# Designing a nanobody against the ribosomal silencing factor RsfS

RsfS is a bacterial protein that binds the large ribosomal subunit and keeps it from joining the small one. The site considered here is a helix and the neighbouring loops and strands, a surface that mixes charged and hydrophobic side chains.

Target sequence: MNFRNLAKECAGLALTKKAKEILILDIRKLTSITDYFVICNGRSNIHVETIAESIVSKLKGKGIRPLHIEGEKQAQWLLIDYVGVIVHVFYEPTRKFYGLEKLWVEGKKVKFQEGKRKKPKRSSKL

Starting binder, a 114-residue nanobody: QVQLVESGGGLVQAEGSLRLSCLVSGDIFSDAILGWYRQAPGKQREFVARIFSAGVTDYADSVRGRFTISKDNSKKTLYLQMGSLQPEDTAVYYCRLAYETEYWGQGTQVTVSS

Numbering runs sequentially along each chain and follows no antibody scheme. All structures and effects on binding here are computed by a predictive model, and none is measured. Each mutant is built on and compared with the reference, the best design so far. At first this is the starting nanobody, which the model cannot place confidently on the target.

## The CDR1 and CDR2 loops

What does V56I do in the binder's CDR2? It is predicted to be harmless, scoring about level with the reference. Isoleucine adds one carbon to a branched hydrophobic side chain, but neither version settles into a reliable pose, so there are no contacts to compare. The starting design remains the reference.

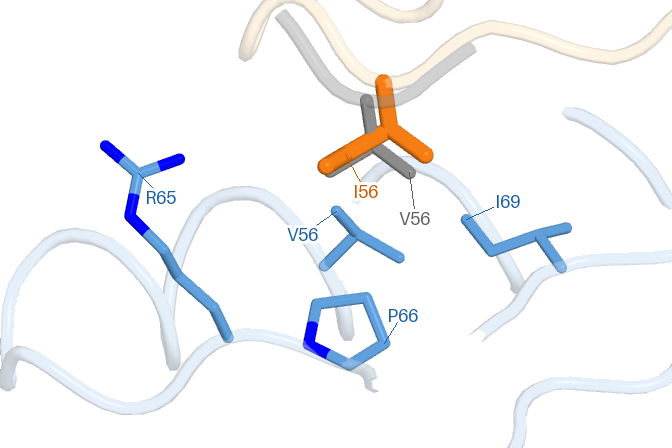
V56I near target V56, R65, P66 and I69, with the old side chain in gray, the new one in orange and target residues in blue. In every panel, a dashed line is a polar contact in that particular model; the discussion ignores those that don't recur across predictions.

How does D31S, in CDR1, fare? It scores above the reference and takes its place. The nanobody now adopts a defined pose, yet its S31 makes no consistent contact with the target, so direct contacts do not explain the gain. One possibility is that shedding a negative charge eases the approach to a site carrying the target's E49, E53 and E70.

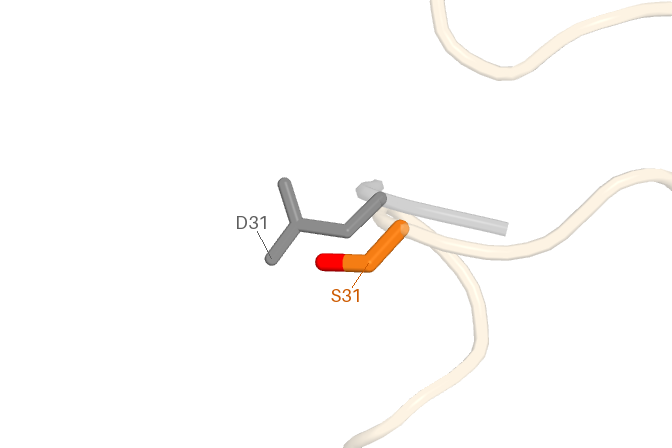
D31S, with no target residue close enough to be drawn.

What happens with S53V in CDR2? Predicted affinity is much lower, and the edit is dropped. In the reference, binder S53 hydrogen bonds to target E53 through both its backbone and its side chain. Valine has no hydroxyl and branches close to the backbone, which probably spoils that close polar fit. The mutant has no dependable pose.

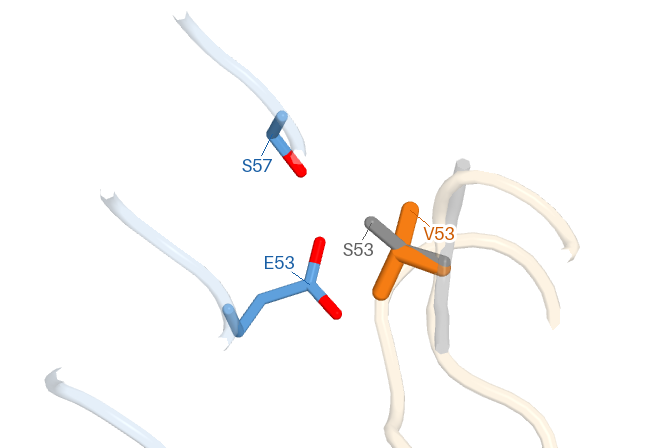
S53V beside target E53 and S57.

What comes of I33V+D58H, one edit in CDR1 and one in CDR2? The pair is favored by the calculation, and this mutant becomes the reference. Binder I33 lies against target E49 and E53, while the smaller valine meets only E53 here. Binder D58 touches target E70, and histidine reaches I69 as well, while removing a negative charge beside the glutamate.

Elsewhere, binder F52 gains contact with target V56, and binder S53 and A54 engage target S57 by a hydrogen bond and by packing, respectively. This suggests that CDR2 sits more snugly, though neither edit can be credited alone.

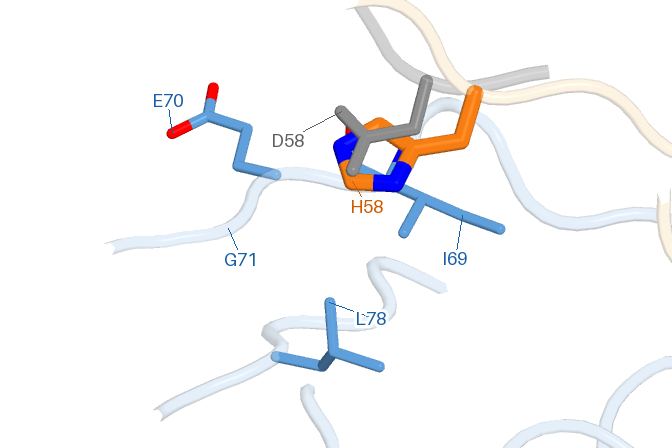
D58H with target I69, E70, G71 and L78.

## Where CDR2 meets the helix and strand

What is the effect of F52L? It is predicted to be very harmful, so phenylalanine stays. Binder F52 rests on target A52, E53, V56 and I69, spanning the helix and the adjacent strand. With leucine the model no longer finds a clear pose. Leucine is also hydrophobic, so the patch seems to need the size and flat shape of the ring too.

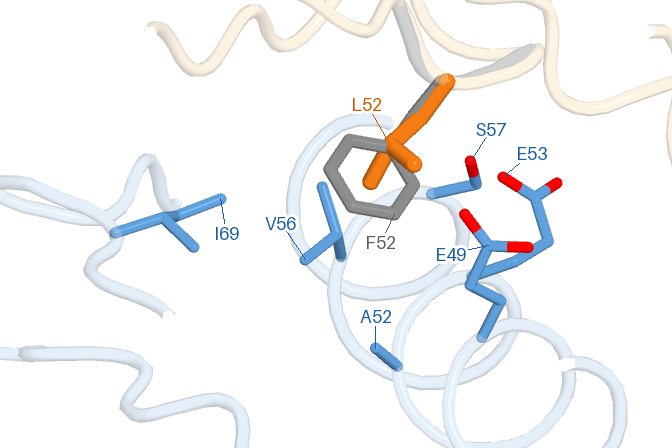
F52L laid onto the reference pose, near target A52, E53, V56 and I69.

How does H58Y compare? It scores far below the reference and is set aside. Binder H58 lies along target I69 and E70, whereas the tyrosine mutant cannot be placed with confidence. Both side chains are aromatic, but tyrosine is longer and may not fit against this strand.

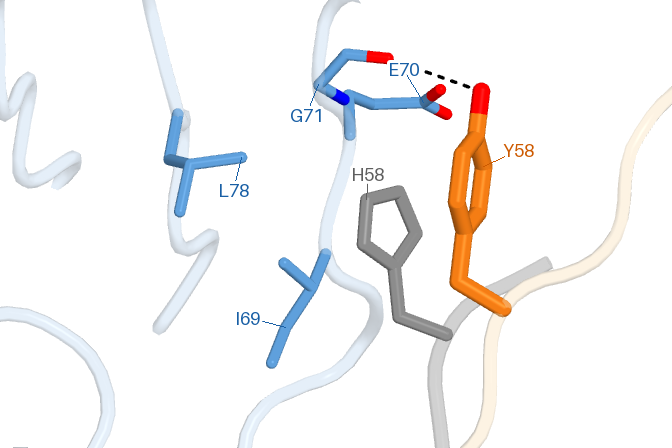
H58Y beside target I69, E70, G71 and L78.

What about F52H? The calculation strongly disfavors it, and the reference stands. The pose that puts binder F52 on target A52, E53, V56 and I69 gives way to an uncertain one. Histidine keeps a flat ring, but a smaller and more polar one, which is likely a poor match for a mostly hydrophobic patch.

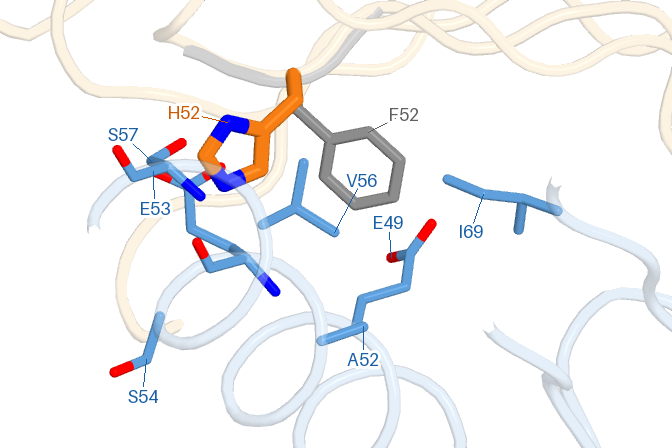
F52H superimposed on the reference pose, with target A52, E53, V56 and I69.

## The binder's arginines and nearby loop positions

What does R96K do in CDR3? Predicted affinity falls sharply, so arginine is kept. Binder R96 forms a salt bridge with target E49, and lysine forms one too, leaving the loss unexplained by the contacts. Arginine's broad guanidinium group can make several hydrogen bonds at once and may hold the glutamate in a way lysine cannot.

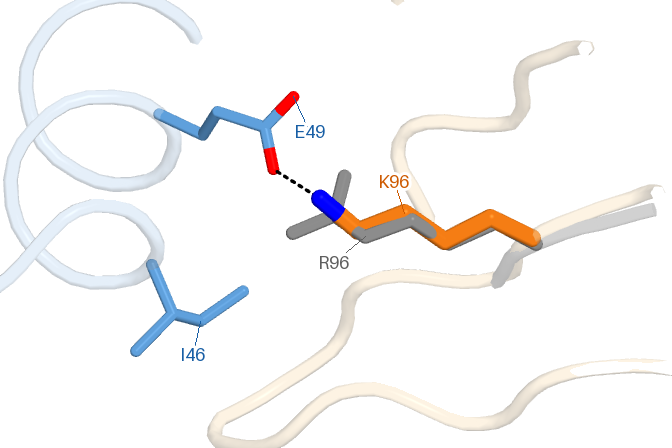
R96K with target I46 and E49.

How does the CDR2 pair R50K+V56A turn out? It is heavily disfavored and is not carried forward. Binder R50 packs against target E49 and forms a salt bridge with it, while binder V56 covers target V56, K60 and P66. The mutant has no settled pose. Lysine could weaken the hold on the glutamate, and alanine could leave hydrophobic surface uncovered, but the two effects cannot be separated.

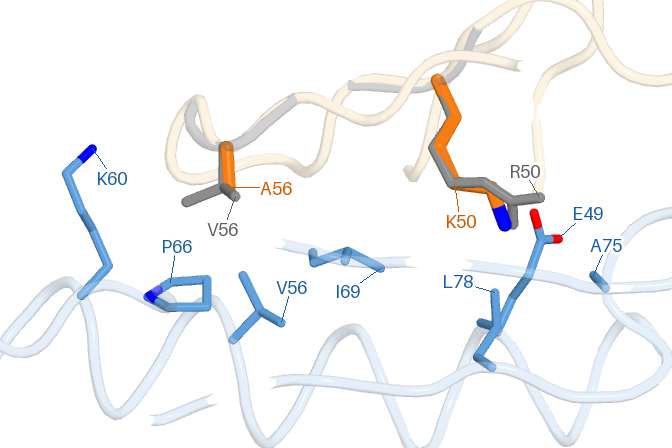
R50K+V56A laid onto the reference pose, near target E49, V56, K60 and P66.

Where does F52V land? It scores far below the reference, which is unchanged. The binder's phenylalanine bridges target A52, E53, V56 and I69, and no reliable pose survives its replacement. Valine is hydrophobic but short, and presumably cannot reach across that surface.

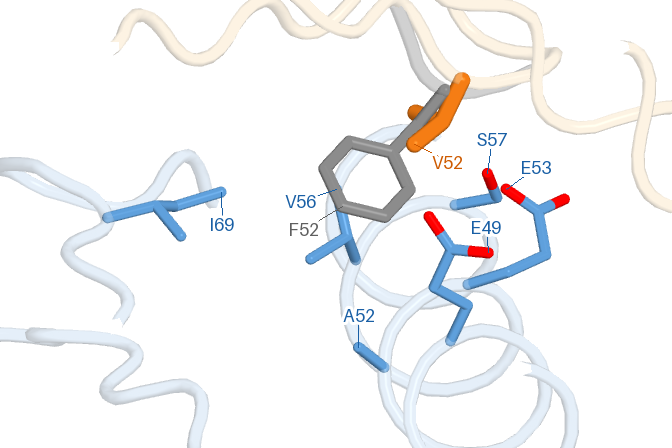
F52V placed on the reference pose, with target A52, E53, V56 and I69.

What follows from R96K+E100T, both in CDR3? The combination is predicted to be very harmful and is discarded. In the reference, binder R96 pairs with target E49, and binder E100 only grazes target I46. With both edits the placement becomes uncertain. R96K is already costly alone, so this says little about threonine except that it does not rescue the lysine.

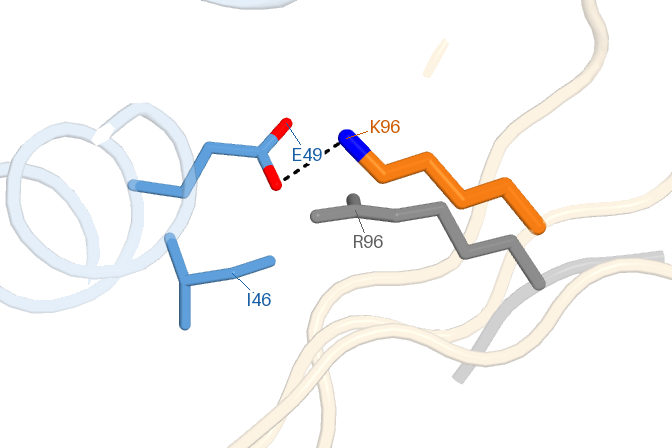
R96K beside target I46 and E49.

## CDR2 along the target helix

What does the calculation make of F52N? Predicted affinity is far lower, and phenylalanine is retained. The packing of binder F52 on target A52, E53, V56 and I69 is replaced by no definite pose. Asparagine offers a small polar amide, which would probably cover these side chains poorly and be costly to bury.

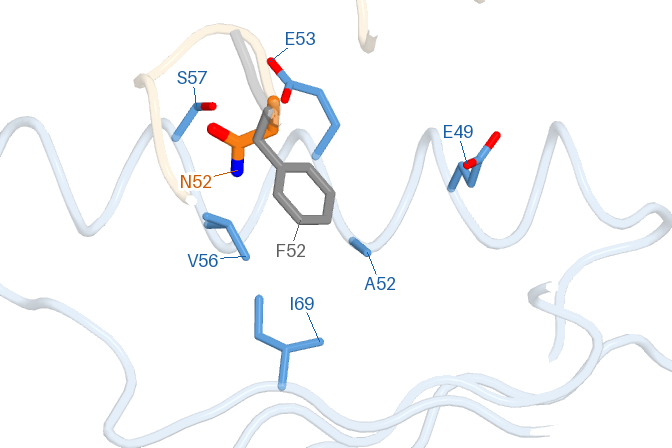
F52N overlaid on the reference pose, near target A52, E53, V56 and I69.

What happens with A54S, near the tip of CDR2? The edit is strongly disfavored, so alanine stays. Binder A54 nestles against target S57 and K60 and hydrogen bonds to both through its backbone. Serine adds only a hydroxyl, yet the model can no longer position the nanobody reliably. So close an approach may leave little room for an extra polar atom.

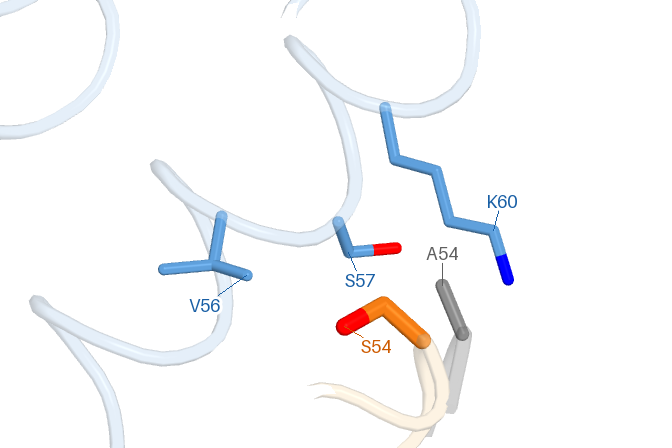
A54S with target V56, S57 and K60.

And A54T? It also scores far below the reference and is dropped. Again no clear pose remains to preserve the binder's backbone hydrogen bonds and packing with target S57 and K60. Threonine carries both a hydroxyl and a methyl, so crowding or unwelcome polarity could account for this result and the serine one alike.

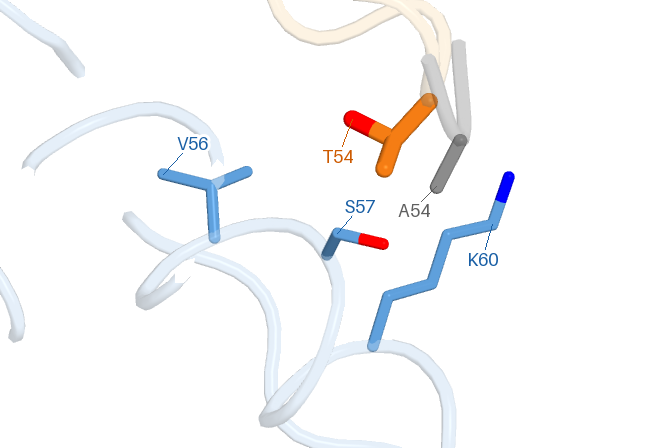
A54T with target V56, S57 and K60.

## CDR3 and the CDR2 side chains

How does E102D fare in CDR3? It is predicted to do considerable harm, and glutamate is kept. The binder's side chain touches target I46 in both versions, and the mutant even gains a hydrogen bond from binder Y37 to target E49. The contacts therefore do not account for the loss. Aspartate, one methylene shorter, may bring its charge too near the hydrophobic isoleucine.

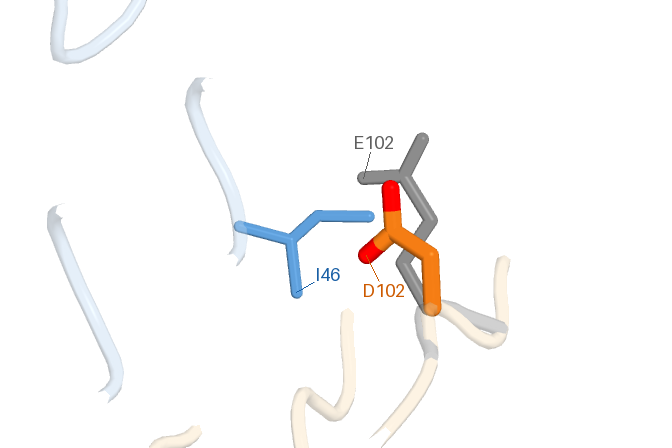
E102D beside target I46.

What is the result of F52S? Predicted affinity drops steeply, and the reference holds. Serine is small and polar, with almost none of the surface that binder F52 lays on target A52, E53, V56 and I69. The resulting gap is a likely reason why the mutant has no trustworthy pose.

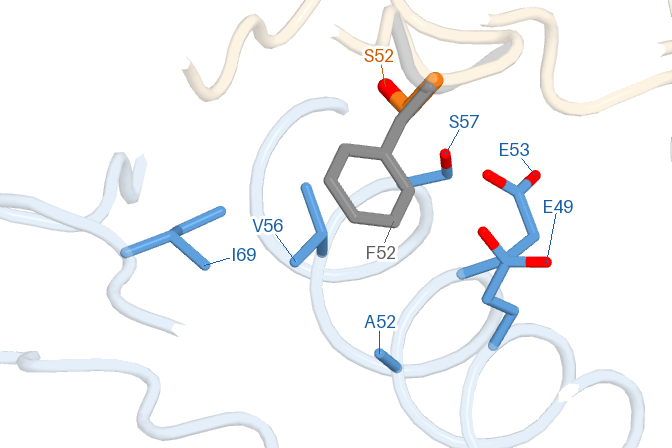
F52S laid onto the reference pose, with target A52, E53, V56 and I69.

What does V56I do in the present reference? It is predicted to be helpful, and the mutant becomes the new reference. Binder I56 keeps valine's contacts with target V56, K60 and P66 and extends to R65, plausibly filling more of the space between helix and loop.

The same edit makes no appreciable difference in the starting design, which lacks D31S and I33V+D58H. A small gain in packing may count only once the rest of the binder holds a pose.

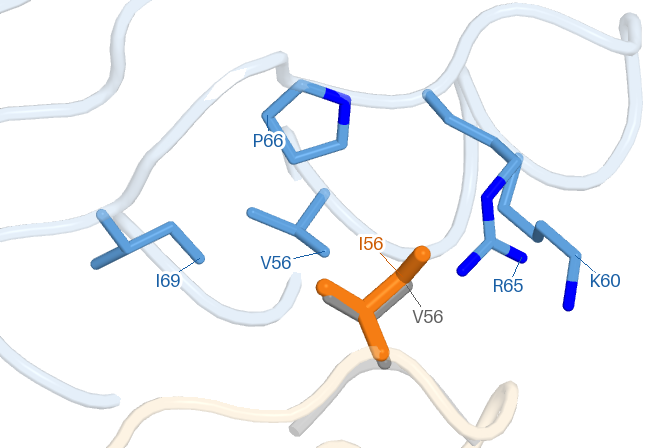
V56I among target V56, K60, R65, P66 and I69.

How does S53Y compare? The calculation disfavors it by a wide margin, so serine remains. Binder S53 now hydrogen bonds to target E53 and S57, and the mutant loses any dependable placement. Tyrosine has a hydroxyl, but at the far end of a bulky ring. Together with the valine result, this suggests a need for a small side chain with its hydroxyl near the backbone.

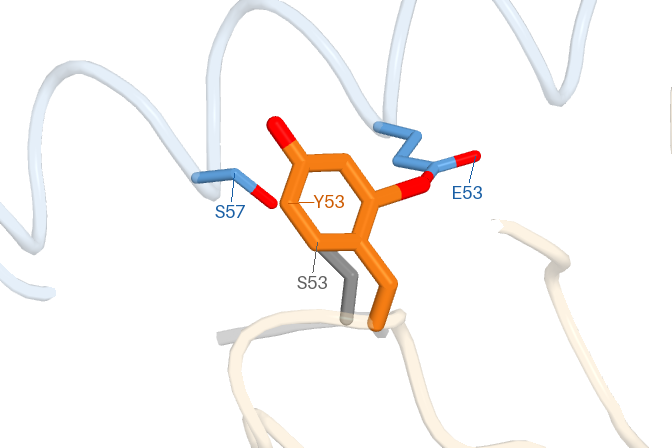
S53Y beside target E53 and S57.

What about F52Y? It scores far below the reference and is not adopted. Tyrosine keeps the ring that rests on target A52, E53, V56 and I69, yet the mutant has no well-defined pose. Its added hydroxyl may clash or be buried without a partner. Since smaller, aliphatic and polar replacements all score poorly too, the patch appears closely matched to phenylalanine.

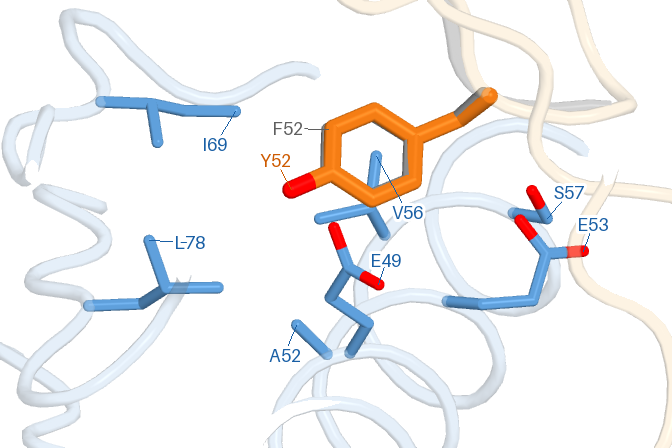
F52Y with target A52, E53, V56, I69 and L78.

## What the target wants from a binder

The best design overall carries D31S+I33V+V56I+D58H. Its predicted affinity is much higher than that of the starting nanobody, though confidence in the modelled interface is only moderate.

Final sequence: QVQLVESGGGLVQAEGSLRLSCLVSGDIFSSAVLGWYRQAPGKQREFVARIFSAGITHYADSVRGRFTISKDNSKKTLYLQMGSLQPEDTAVYYCRLAYETEYWGQGTQVTVSS

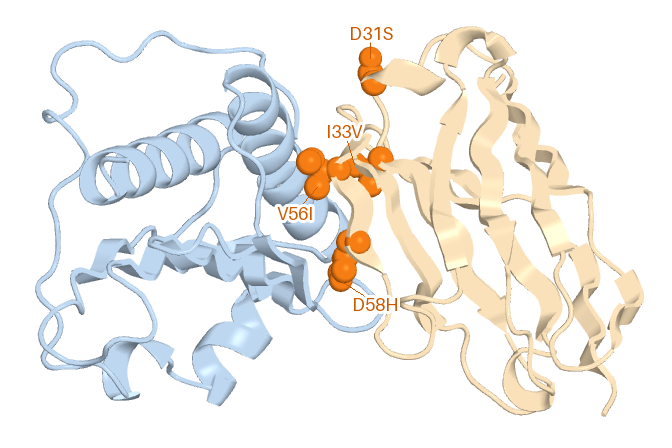
The final complex, with the target in pale blue, the binder in pale orange and the side chains that differ from the start as orange spheres.

The predictions favor an interface carried mainly by CDR2. They call for phenylalanine at binder position 52, on target A52, E53, V56 and I69. Next to it, the small binder residues S53 and A54 bring the loop close enough to hydrogen bond with target E53, S57 and K60. Binder I56 supplies hydrophobic bulk between the helix and target R65 and P66. Binder H58 lies on target I69 and E70, and in the final model hydrogen bonds to the I69 backbone.

Target E49 takes salt bridges from binder R50 and R96. Arginine is preferred to lysine at 96, while the evidence at 50 comes only from a paired edit. Binder E102 is favored over aspartate beside target I46. In CDR1, neutral serine is preferred to aspartate at 31, and V33, tested only alongside H58, ends up against target E49 and E53.

The calculation argues against replacing binder F52, enlarging S53, A54 or H58, and shortening R96 or E102. Even edits that keep a charge or an aromatic ring can be predicted to cost a great deal, so at this site a side chain's length and shape seem to matter as much as its chemical class.